Interviewer: This target surface mixes positive charge (arginines and a lysine), negative charge (glutamates and an aspartate) and greasy patches of isoleucine and leucine, spread over helices and loops. How can one antibody satisfy all three? The target is a response regulator transcription factor from Cellulomonas, a kind of protein that typically switches genes on or off in reply to a signal. Its sequence, possibly one domain of it, is: MRAGEQVLDPKVTGVVVSQWRAWAAGRSTPEPSGGGGLALAVASLTQREREVLIAVARGGSNPDVADQLGVGEATVKAHVHALLRKLGCTTRTQLVVAAYESGLITVGH

The antibody's two variable chains, VH and VL, start as: VH: EVQLQESGPGLVQPSQSLSITCTVSGFSLTSNTVHWVRQSPGKGLEWLGVIYPIGVSDYNAAFISRLSISKDNSKSQVFFKMNSLQTNDTAIYFCVRAKLGTGAFDYWGQGTLVTVSA VL: DVLMTQTPLSLPVSLGDQASISCRSSQTLLDDFGDNYLEWYLQKPGQSPKLLIYKASNRASGVPDRFSGSGSGTDFTLKISRVEAADLGVYYCFQNLYTPLTFGGGTKLEIK

Predicted starting complex, target first:
């Protein structure tokens, strides 16, 4: 991911990094060096799914995401459920990790 | 009232960089998405990229190696920078607002013509 | 990339006629929630494109009801029931579902 002056909220940065490390430590199977499975999954998302994933990764609750995108909370909830399924995630925190791991969002100041 | 206005250099030499500033009014960049589109005789309308309210950018893969989009929310400005211009980059460049809820391009700037000529 | 094919390239009409413009996409534009992310724009000479239709069939604010959009999936149509001089220009379809977002090649509506 090029460009984008993204700065993680300091309140989220520490949590995201330690949860990512715990998730990585729990996985004993080497991932293929192509690393492309998650990146390909994120790249194949619709524009709306990418918008929701980005908003969730910035720590938005479903009401916050609904406000940012101008849609109803039920629509956001449905998108979050679809994202969990499509990205092989079971928690909202794992969606945040997926957004950073895939390169959709980068950590910076 | 919603307005977007592009300001660019007009004429650029091959291999040089292009910088365009989009100044917006009537809406906030902290809650609205802005896209960039160009129009050329050879390729018609082309989508180039987008910057989201949170400052994350995404790009047309054909341009990702040489295009950067950023913004300054407090100045209500979006910045477009493209490197390594060639003559086929001659086009009218637009900044465009995506409507909340639908994503449709409901307001377009007037466009700025950029000519790339030796 | 989603290829957007418009027909015809040029559509000569008389004022008051009905006009019909076709747009076909190489992939379905129907999302998981039942919305078709297909838009229509009109560009008059020397002007920026203006939004006419979003989500295949919804008229944008201020667009007269003589404009109607229809279709789903990969096949879409824009109809103008009674062409007026103000309707002349180039019409573009646009898919807003998959990156890169892509436009059709345009259809020029002009007087016979």
């Amino acid at each position: 991911m090029r460009a984008g002056e993204q700065v993680l909220d300091p309140k989220v940065t520490g949590v995201v990094v330690s949860q990512w490390r715990a998730w990585a430590a729990g996985r004993s199977t080497p991932e293929p060096s192509g690393g492309g499975g998650l990146a390909l999954a994120v790249a194949s998302l619709t524009q709306r799914e990418r918008e929701v994933l980005i908003a969730v990764a910035r720590g938005g609750s479903n009401p916050d995401v609904a406000d940012q995108l101008g849609v109803g909370e039920a629509t956001v909830k449905a998108h979050v459920h679809a994202l969990l399924r499509k990205l092989g995630c079971t928690t909202r925190t794992q969606l945040v990790v997926a957004a950073y791991e895939s390169g959709l969002i980068t950590v910076g100041h | 009232e919603v307005q977007l206005q592009e300001s660019g250099p007009g004429l650029v030499q091959p291999s040089q960089s292009l910088s365009i500033t989009c100044t917006v009014s009537g809406f906030s960049l902290t809650s609205n998405t802005v896209h960039w589109v160009r129009q050329s005789p050879g390729k018609g309308l082309e989508w180039l990229g987008v910057i989201y309210p949170i400052g994350v950018s995404d790009y047309n893969a054909a341009f990702i190696s040489r295009l950067s989009i950023s913004k300054d929310n407090s100045k209500s400005q979006v910045f477009f920078k493209m490197n390594s211009l060639q003559t086929n980059d001659t086009a009218i460049y637009f900044c465009v607002r995506a409507k909340l809820g639908t994503g449709a391009f409901d307001y377009w700037g007037q466009g700025t013509l950029v000519t790339v000529s030796a | 990339d989603v290829l957007m094919t418009q027909t015809p390239l040029s559509l000569p009409v008389s004022l008051g006629d009905q006009a019909s413009i076709s747009c076909r996409s190489s992939q379905t534009l129907l999302d998981d929630f039942g919305d078709n992310y297909l838009e229509w724009y009109l560009q008059k000479p020397g002007q920026s494109p203006k939004l006419l239709i979003y989500k295949a069939s919804n008229r944008a604010s201020g667009v007269p009801d003589r404009f109607s959009g229809s279709g789903s999936g990969t096949d879409f149509t824009l109809k103008i029931s009674r062409v007026e001089a103000a309707d002349l220009g180039v019409y573009y379809c646009f898919q807003n579902l998959y990156t890169p977002l892509t436009f059709g090649g345009g259809t020029k509506l002009e007087i016979k």

Designer: By matching each patch with its own chemistry. Everything we discuss, structures and effects alike, is a structural model's likely but unverified prediction, not a measurement. Residues are numbered sequentially along each chain.

Interviewer: The first round puts glutamine in place of VH Val56. What does the valine do?

Designer: It sits in CDR-H2 and packs against target Ile54 and Ile105. The substitution is predicted to be neutral, so the current lead stays as it is. Glutamine keeps both contacts, probably because its carbon chain is long enough to cover the same greasy surface.

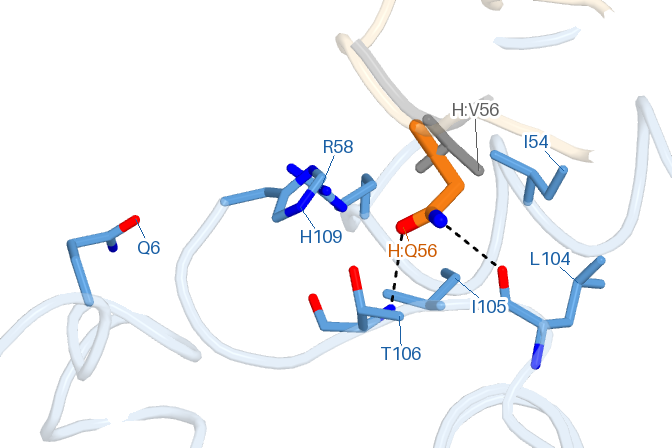
Glutamine (orange) in place of VH Val56 (gray), with target residues (blue) including Ile54, Arg58, Leu104 and Ile105. These views use one predicted model apiece and draw its polar contacts as dashes; only those that persist from model to model count as bonds in the text.

Interviewer: Next come two substitutions together: leucine in place of VH Asp58 and phenylalanine in place of VL Tyr37.

Designer: Asp58, in CDR-H2, forms a salt bridge with target Arg50, while Tyr37, in CDR-L1, packs on target Arg48. The pair is predicted to be highly damaging, and the current lead is kept. The model no longer places the antibody reliably. Leucine cannot pair with Arg50's charge, which may contribute, but the round cannot separate the two changes.

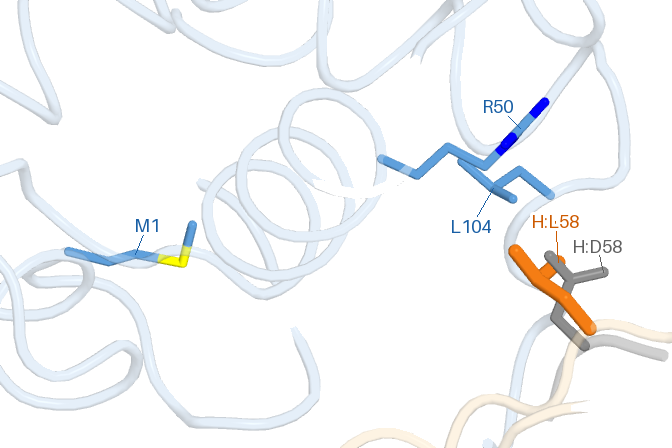
Leucine in place of VH Asp58, near target Met1, Arg50 and Leu104.

Interviewer: Now arginine in place of VH Leu100, in CDR-H3.

Designer: The leucine only grazes target Gln68, Leu69 and Gly70. Here the model expects a plain gain: the arginine is predicted to boost binding, and it joins the current lead. Its side chain hydrogen-bonds to the backbone of target Asp67, and VH Ile54 now also packs on target Ala55. A long, polar, charged side chain probably suits this spot better than a greasy one with little to cover.

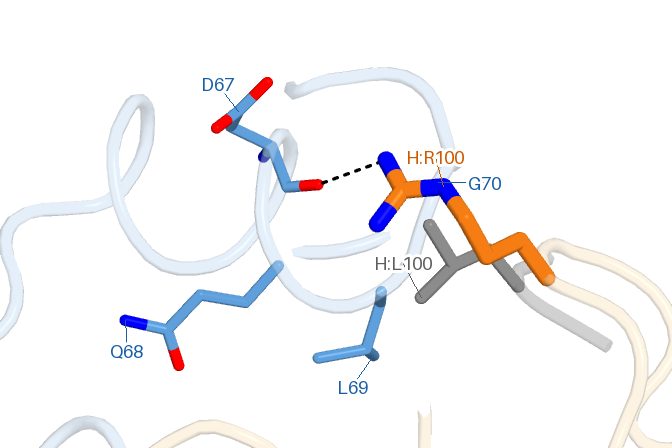
Arginine in place of VH Leu100, near target Asp67, Gln68, Leu69 and Gly70.

Interviewer: With Arg100 in place, the next round tries leucine in place of VH Ser57, in CDR-H2.

Designer: Ser57 makes only slight contact with target Leu104. The substitution is predicted to be severely deleterious, so serine remains. No dependable arrangement of the complex survives in the model. Leucine's extra bulk may not fit here, though the lost pose leaves that a guess.

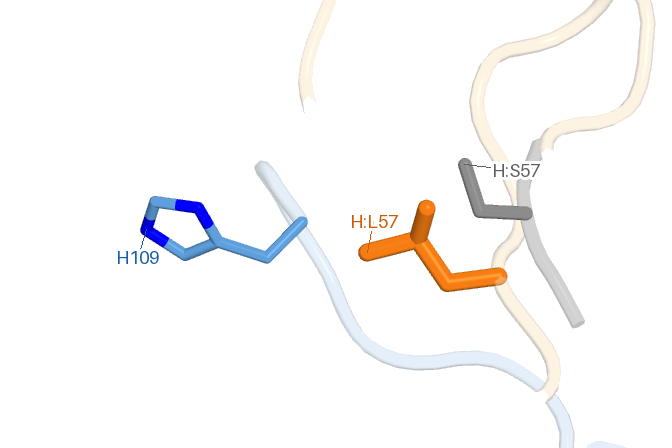
Leucine in place of VH Ser57, near target His109.

Interviewer: On the light chain, what about threonine in place of VL Phe33?

Designer: Phe33, in CDR-L1, packs on target Thr75, Ala78 and His79. Its replacement is predicted to be tolerated, with no real change in binding, and the current lead keeps phenylalanine. Threonine just brushes His79. Elsewhere VH Ile54 loses Ala55, but VH Arg100 also bonds to the backbone of target Gln68, and VL Asp32 forms a salt bridge with target Arg85. Those polar gains may offset the lost packing.

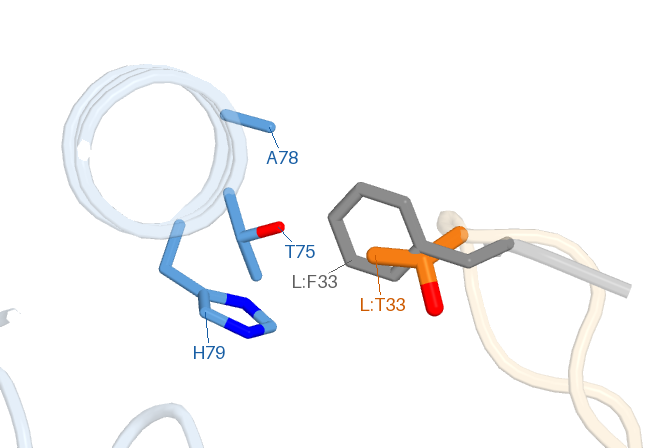
Threonine in place of VL Phe33, near target Thr75, Ala78 and His79.

Interviewer: Another pair follows: glutamine in place of VH Arg100, and aspartate in place of VL Leu97.

Designer: Arg100 holds the backbone of target Asp67. Leu97, in CDR-L3, packs on target Thr46 and shares a backbone-to-backbone hydrogen bond with target Gln47. Together the substitutions are predicted to diminish binding drastically, and neither is adopted. The modelled interface is no longer reliable. Losing arginine's charge and putting a charge where leucine packs are both plausible causes, but neither is isolated.

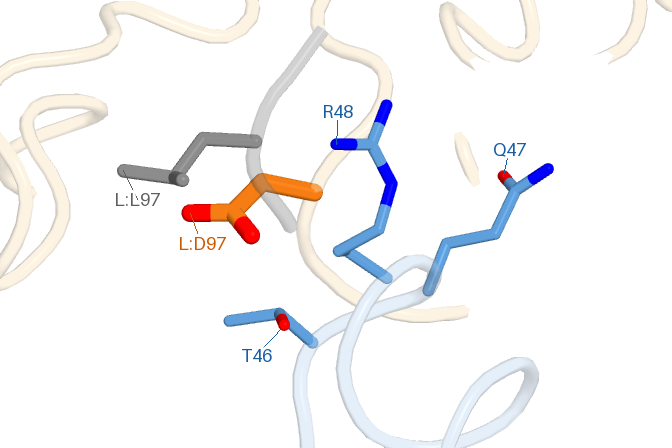
Aspartate in place of VL Leu97, near target Thr46, Gln47 and Arg48.

Interviewer: Then phenylalanine in place of VH Tyr52 and leucine in place of VH Gly101.

Designer: Tyr52, in CDR-H2, hydrogen-bonds to target Gln47 and packs on target Glu51 and Ile54. Gly101, in CDR-H3, shares a backbone-to-backbone hydrogen bond with target Leu69. This combination is predicted to bind much more weakly, so both original residues stay. The model finds no trustworthy pose. Phenylalanine lacks tyrosine's hydroxyl and leucine adds bulk beside the target; either could matter.

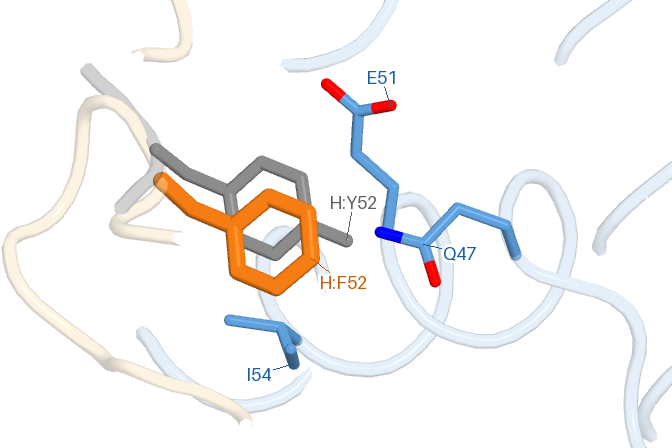
Phenylalanine in place of VH Tyr52, near target Gln47, Glu51 and Ile54.

Interviewer: The next round makes one substitution, proline in place of VL Tyr98.

Designer: That tyrosine, in CDR-L3, packs on target Leu45 and Thr46. Removing it is predicted to be very damaging, and the current lead is unchanged. The predicted complex loses its definition. Proline has no aromatic ring to cover those two residues, which is the likeliest reason.

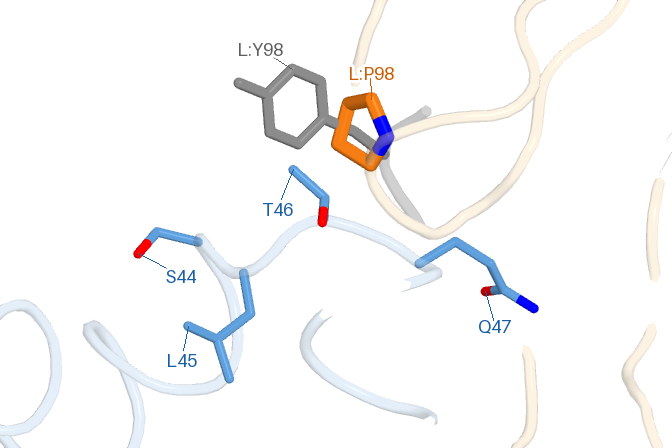
Proline in place of VL Tyr98, laid onto the earlier design's pose, near target Ser44, Leu45, Thr46 and Gln47.

Interviewer: VH Asp58 returns, this time alone, with serine in its place.

Designer: The aspartate still has its salt bridge with target Arg50. Yet the loss is predicted to be neutral, and the current lead retains aspartate. Serine merely skims target Leu104, and VH Ile54 no longer packs on Ala55. The salt bridge therefore seems dispensable, perhaps because a small polar residue sits comfortably here.

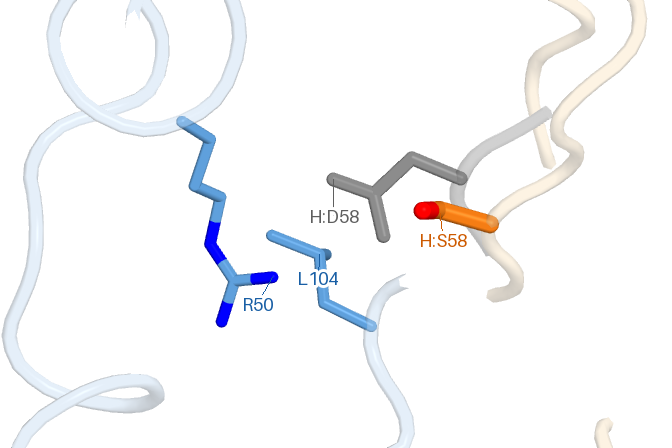
Serine in place of VH Asp58, near target Arg50 and Leu104.

Interviewer: What about glutamate in place of VL Asp32?

Designer: Asp32, in CDR-L1, lies close to target Glu49, a like charge. Lengthening it is predicted to be tolerated, neither helping nor hurting, so aspartate stays. Glutamate remains near Glu49, and VH Ile54 again loses Ala55. Since the charge is the same, little change is unsurprising.

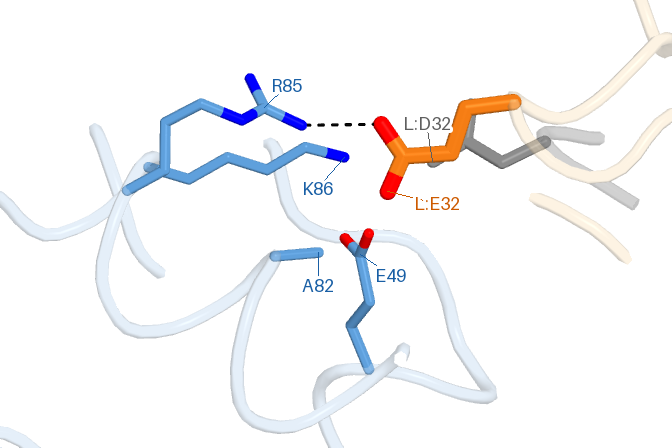
Glutamate in place of VL Asp32, near target Glu49, Ala82, Arg85 and Lys86.

Interviewer: VH Tyr52 and Gly101 change together again, now both to aspartate.

Designer: The tyrosine has its bond to Gln47 and its packing on Glu51 and Ile54; the glycine has its backbone link to Leu69. The double substitution is predicted to be strongly deleterious and is not kept. Again the model cannot settle the interface. An aspartate at 52 would bring negative charge near target Glu51, a likely problem, though the change at 101 may share the blame.

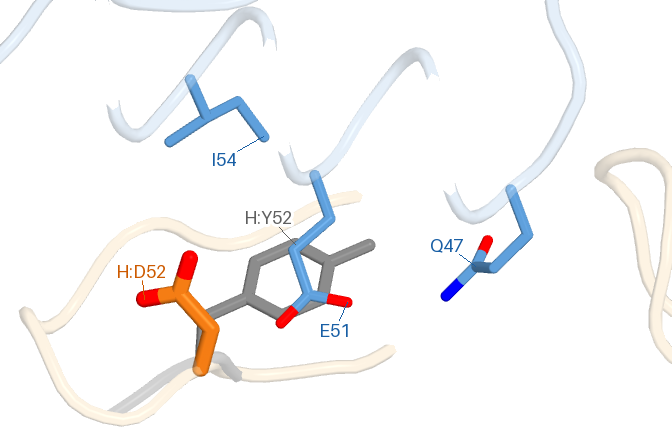
Aspartate in place of VH Tyr52, laid onto the earlier design's pose, near target Gln47, Glu51 and Ile54.

Interviewer: Next, glutamine in place of VH Ile54 and asparagine in place of VH Gly103.

Designer: Ile54, in CDR-H2, packs on target Ile54, Ala55, Arg58 and Gln68. Gly103, in CDR-H3, has no steady contact. The pair is predicted to be hugely advantageous, and both changes enter the current lead. Gln54 still packs on Ile54 and Arg58, while Asn103 hydrogen-bonds to target Glu51. VH Arg100 now also reaches the backbone of Gln68, and the backbone of VH Gly101 bonds to target Arg48, though VL Tyr37 loses its packing there. More polar contact on a charged surface may explain the gain; how the two share it is unknown.

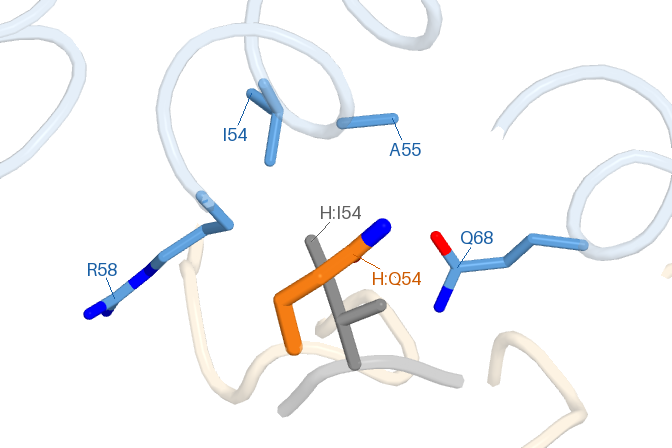
Glutamine in place of VH Ile54, near target Ile54, Ala55, Arg58 and Gln68.

Interviewer: From that lead, tryptophan in place of VL Leu97.

Designer: The leucine packs on Thr46 and keeps its backbone bond with Gln47. Tryptophan is predicted to weaken binding greatly, so leucine stays. Oddly, both of those contacts persist, and VL Leu101 even gains packing on Gln47. VL Phe33 does lose His79, but the contacts don't really account for so large a drop. Tryptophan's size is a possible cause, no more.

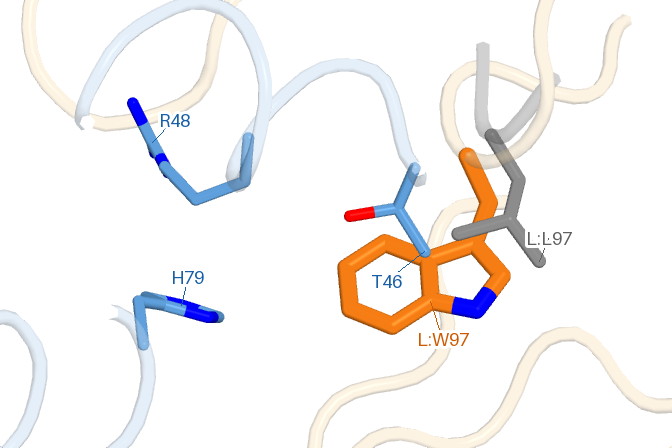
Tryptophan in place of VL Leu97, near target Thr46, Arg48 and His79.

Interviewer: Now isoleucine in place of both VH Tyr52 and VH Gln54.

Designer: Tyr52 bonds to Gln47 and packs on Glu51 and Ile54; Gln54 packs on Ile54 and Arg58. The two substitutions are predicted to be profoundly damaging, and the current lead holds. No stable pose emerges. Earlier leads carry isoleucine at 54 without such a collapse, so losing tyrosine's ring and hydroxyl is the likelier culprit, though not a proven one.

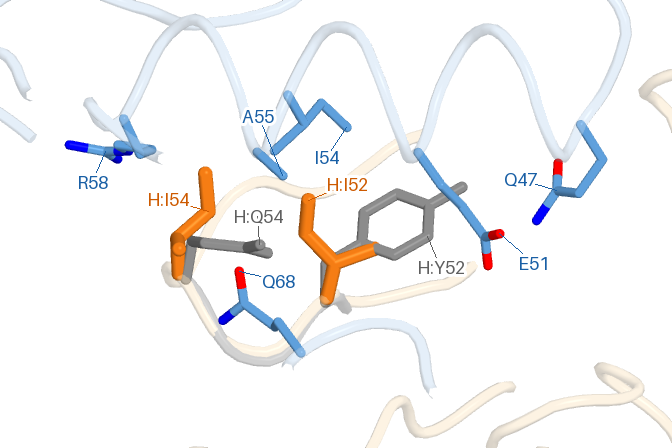
Isoleucine in place of VH Tyr52 and VH Gln54, laid onto the earlier design's pose, near target residues including Gln47, Glu51, Ile54 and Arg58.

Interviewer: And tyrosine in place of VL Thr99, in CDR-L3?

Designer: Thr99 has only fleeting contact with target Ala43, Gln47 and Arg50. Tyrosine is predicted to be clearly beneficial and becomes part of the lead. It packs on Gln47 and Arg50, and VL Asn96 now bonds to Gln47 through both backbone and side chain, while VH Tyr52 gives up its own bond to Gln47. A broad aromatic ring probably covers these long side chains better than a small threonine.

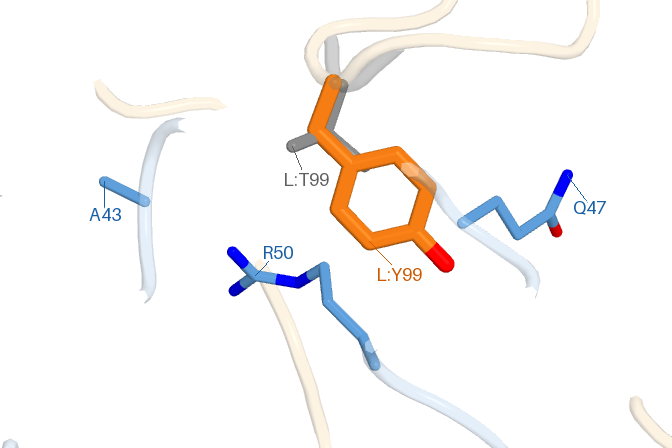
Tyrosine in place of VL Thr99, near target Ala43, Gln47 and Arg50.

Interviewer: So which design is best overall?

Designer: This last one, with VH Arg100, Gln54 and Asn103 and VL Tyr99. It is predicted to bind far more tightly than the start. Its sequence is: VH: EVQLQESGPGLVQPSQSLSITCTVSGFSLTSNTVHWVRQSPGKGLEWLGVIYPQGVSDYNAAFISRLSISKDNSKSQVFFKMNSLQTNDTAIYFCVRAKRGTNAFDYWGQGTLVTVSA VL: DVLMTQTPLSLPVSLGDQASISCRSSQTLLDDFGDNYLEWYLQKPGQSPKLLIYKASNRASGVPDRFSGSGSGTDFTLKISRVEAADLGVYYCFQNLYYPLTFGGGTKLEIK

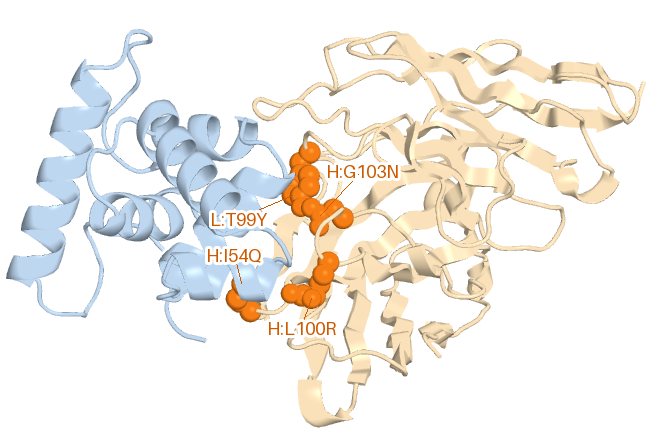
The whole final complex, target pale blue and binder pale orange, with side chains that differ from the start as orange spheres.

Interviewer: What, then, does this target want from a binder?

Designer: The predictions favor polar reach from the heavy chain: arginine at VH 100 for the backbone of Asp67 and Gln68, and, as a pair, glutamine at 54 over Ile54 and Arg58 with asparagine at 103 for Glu51. They also favor keeping Tyr52, whose ring packs on Glu51 and Ile54. Every replacement there fails, but always alongside another change, and the best design does without its bond to Gln47. Gly101 is best left alone too, with the same doubt.

From the light chain, they favor a snug CDR-L3: leucine at 97 on Thr46, tyrosine at 98 on Leu45 and Thr46, and tyrosine at 99 on Gln47 and Arg50. Tryptophan at 97 and proline at 98 are best avoided, as is leucine at VH 57.

Other positions look forgiving. VH 56 accepts valine or glutamine, VL 33 phenylalanine or threonine, and VL 32 either acid. VH 58 accepts aspartate or serine, while leucine there fails only in company with a second change, so its own effect stays open.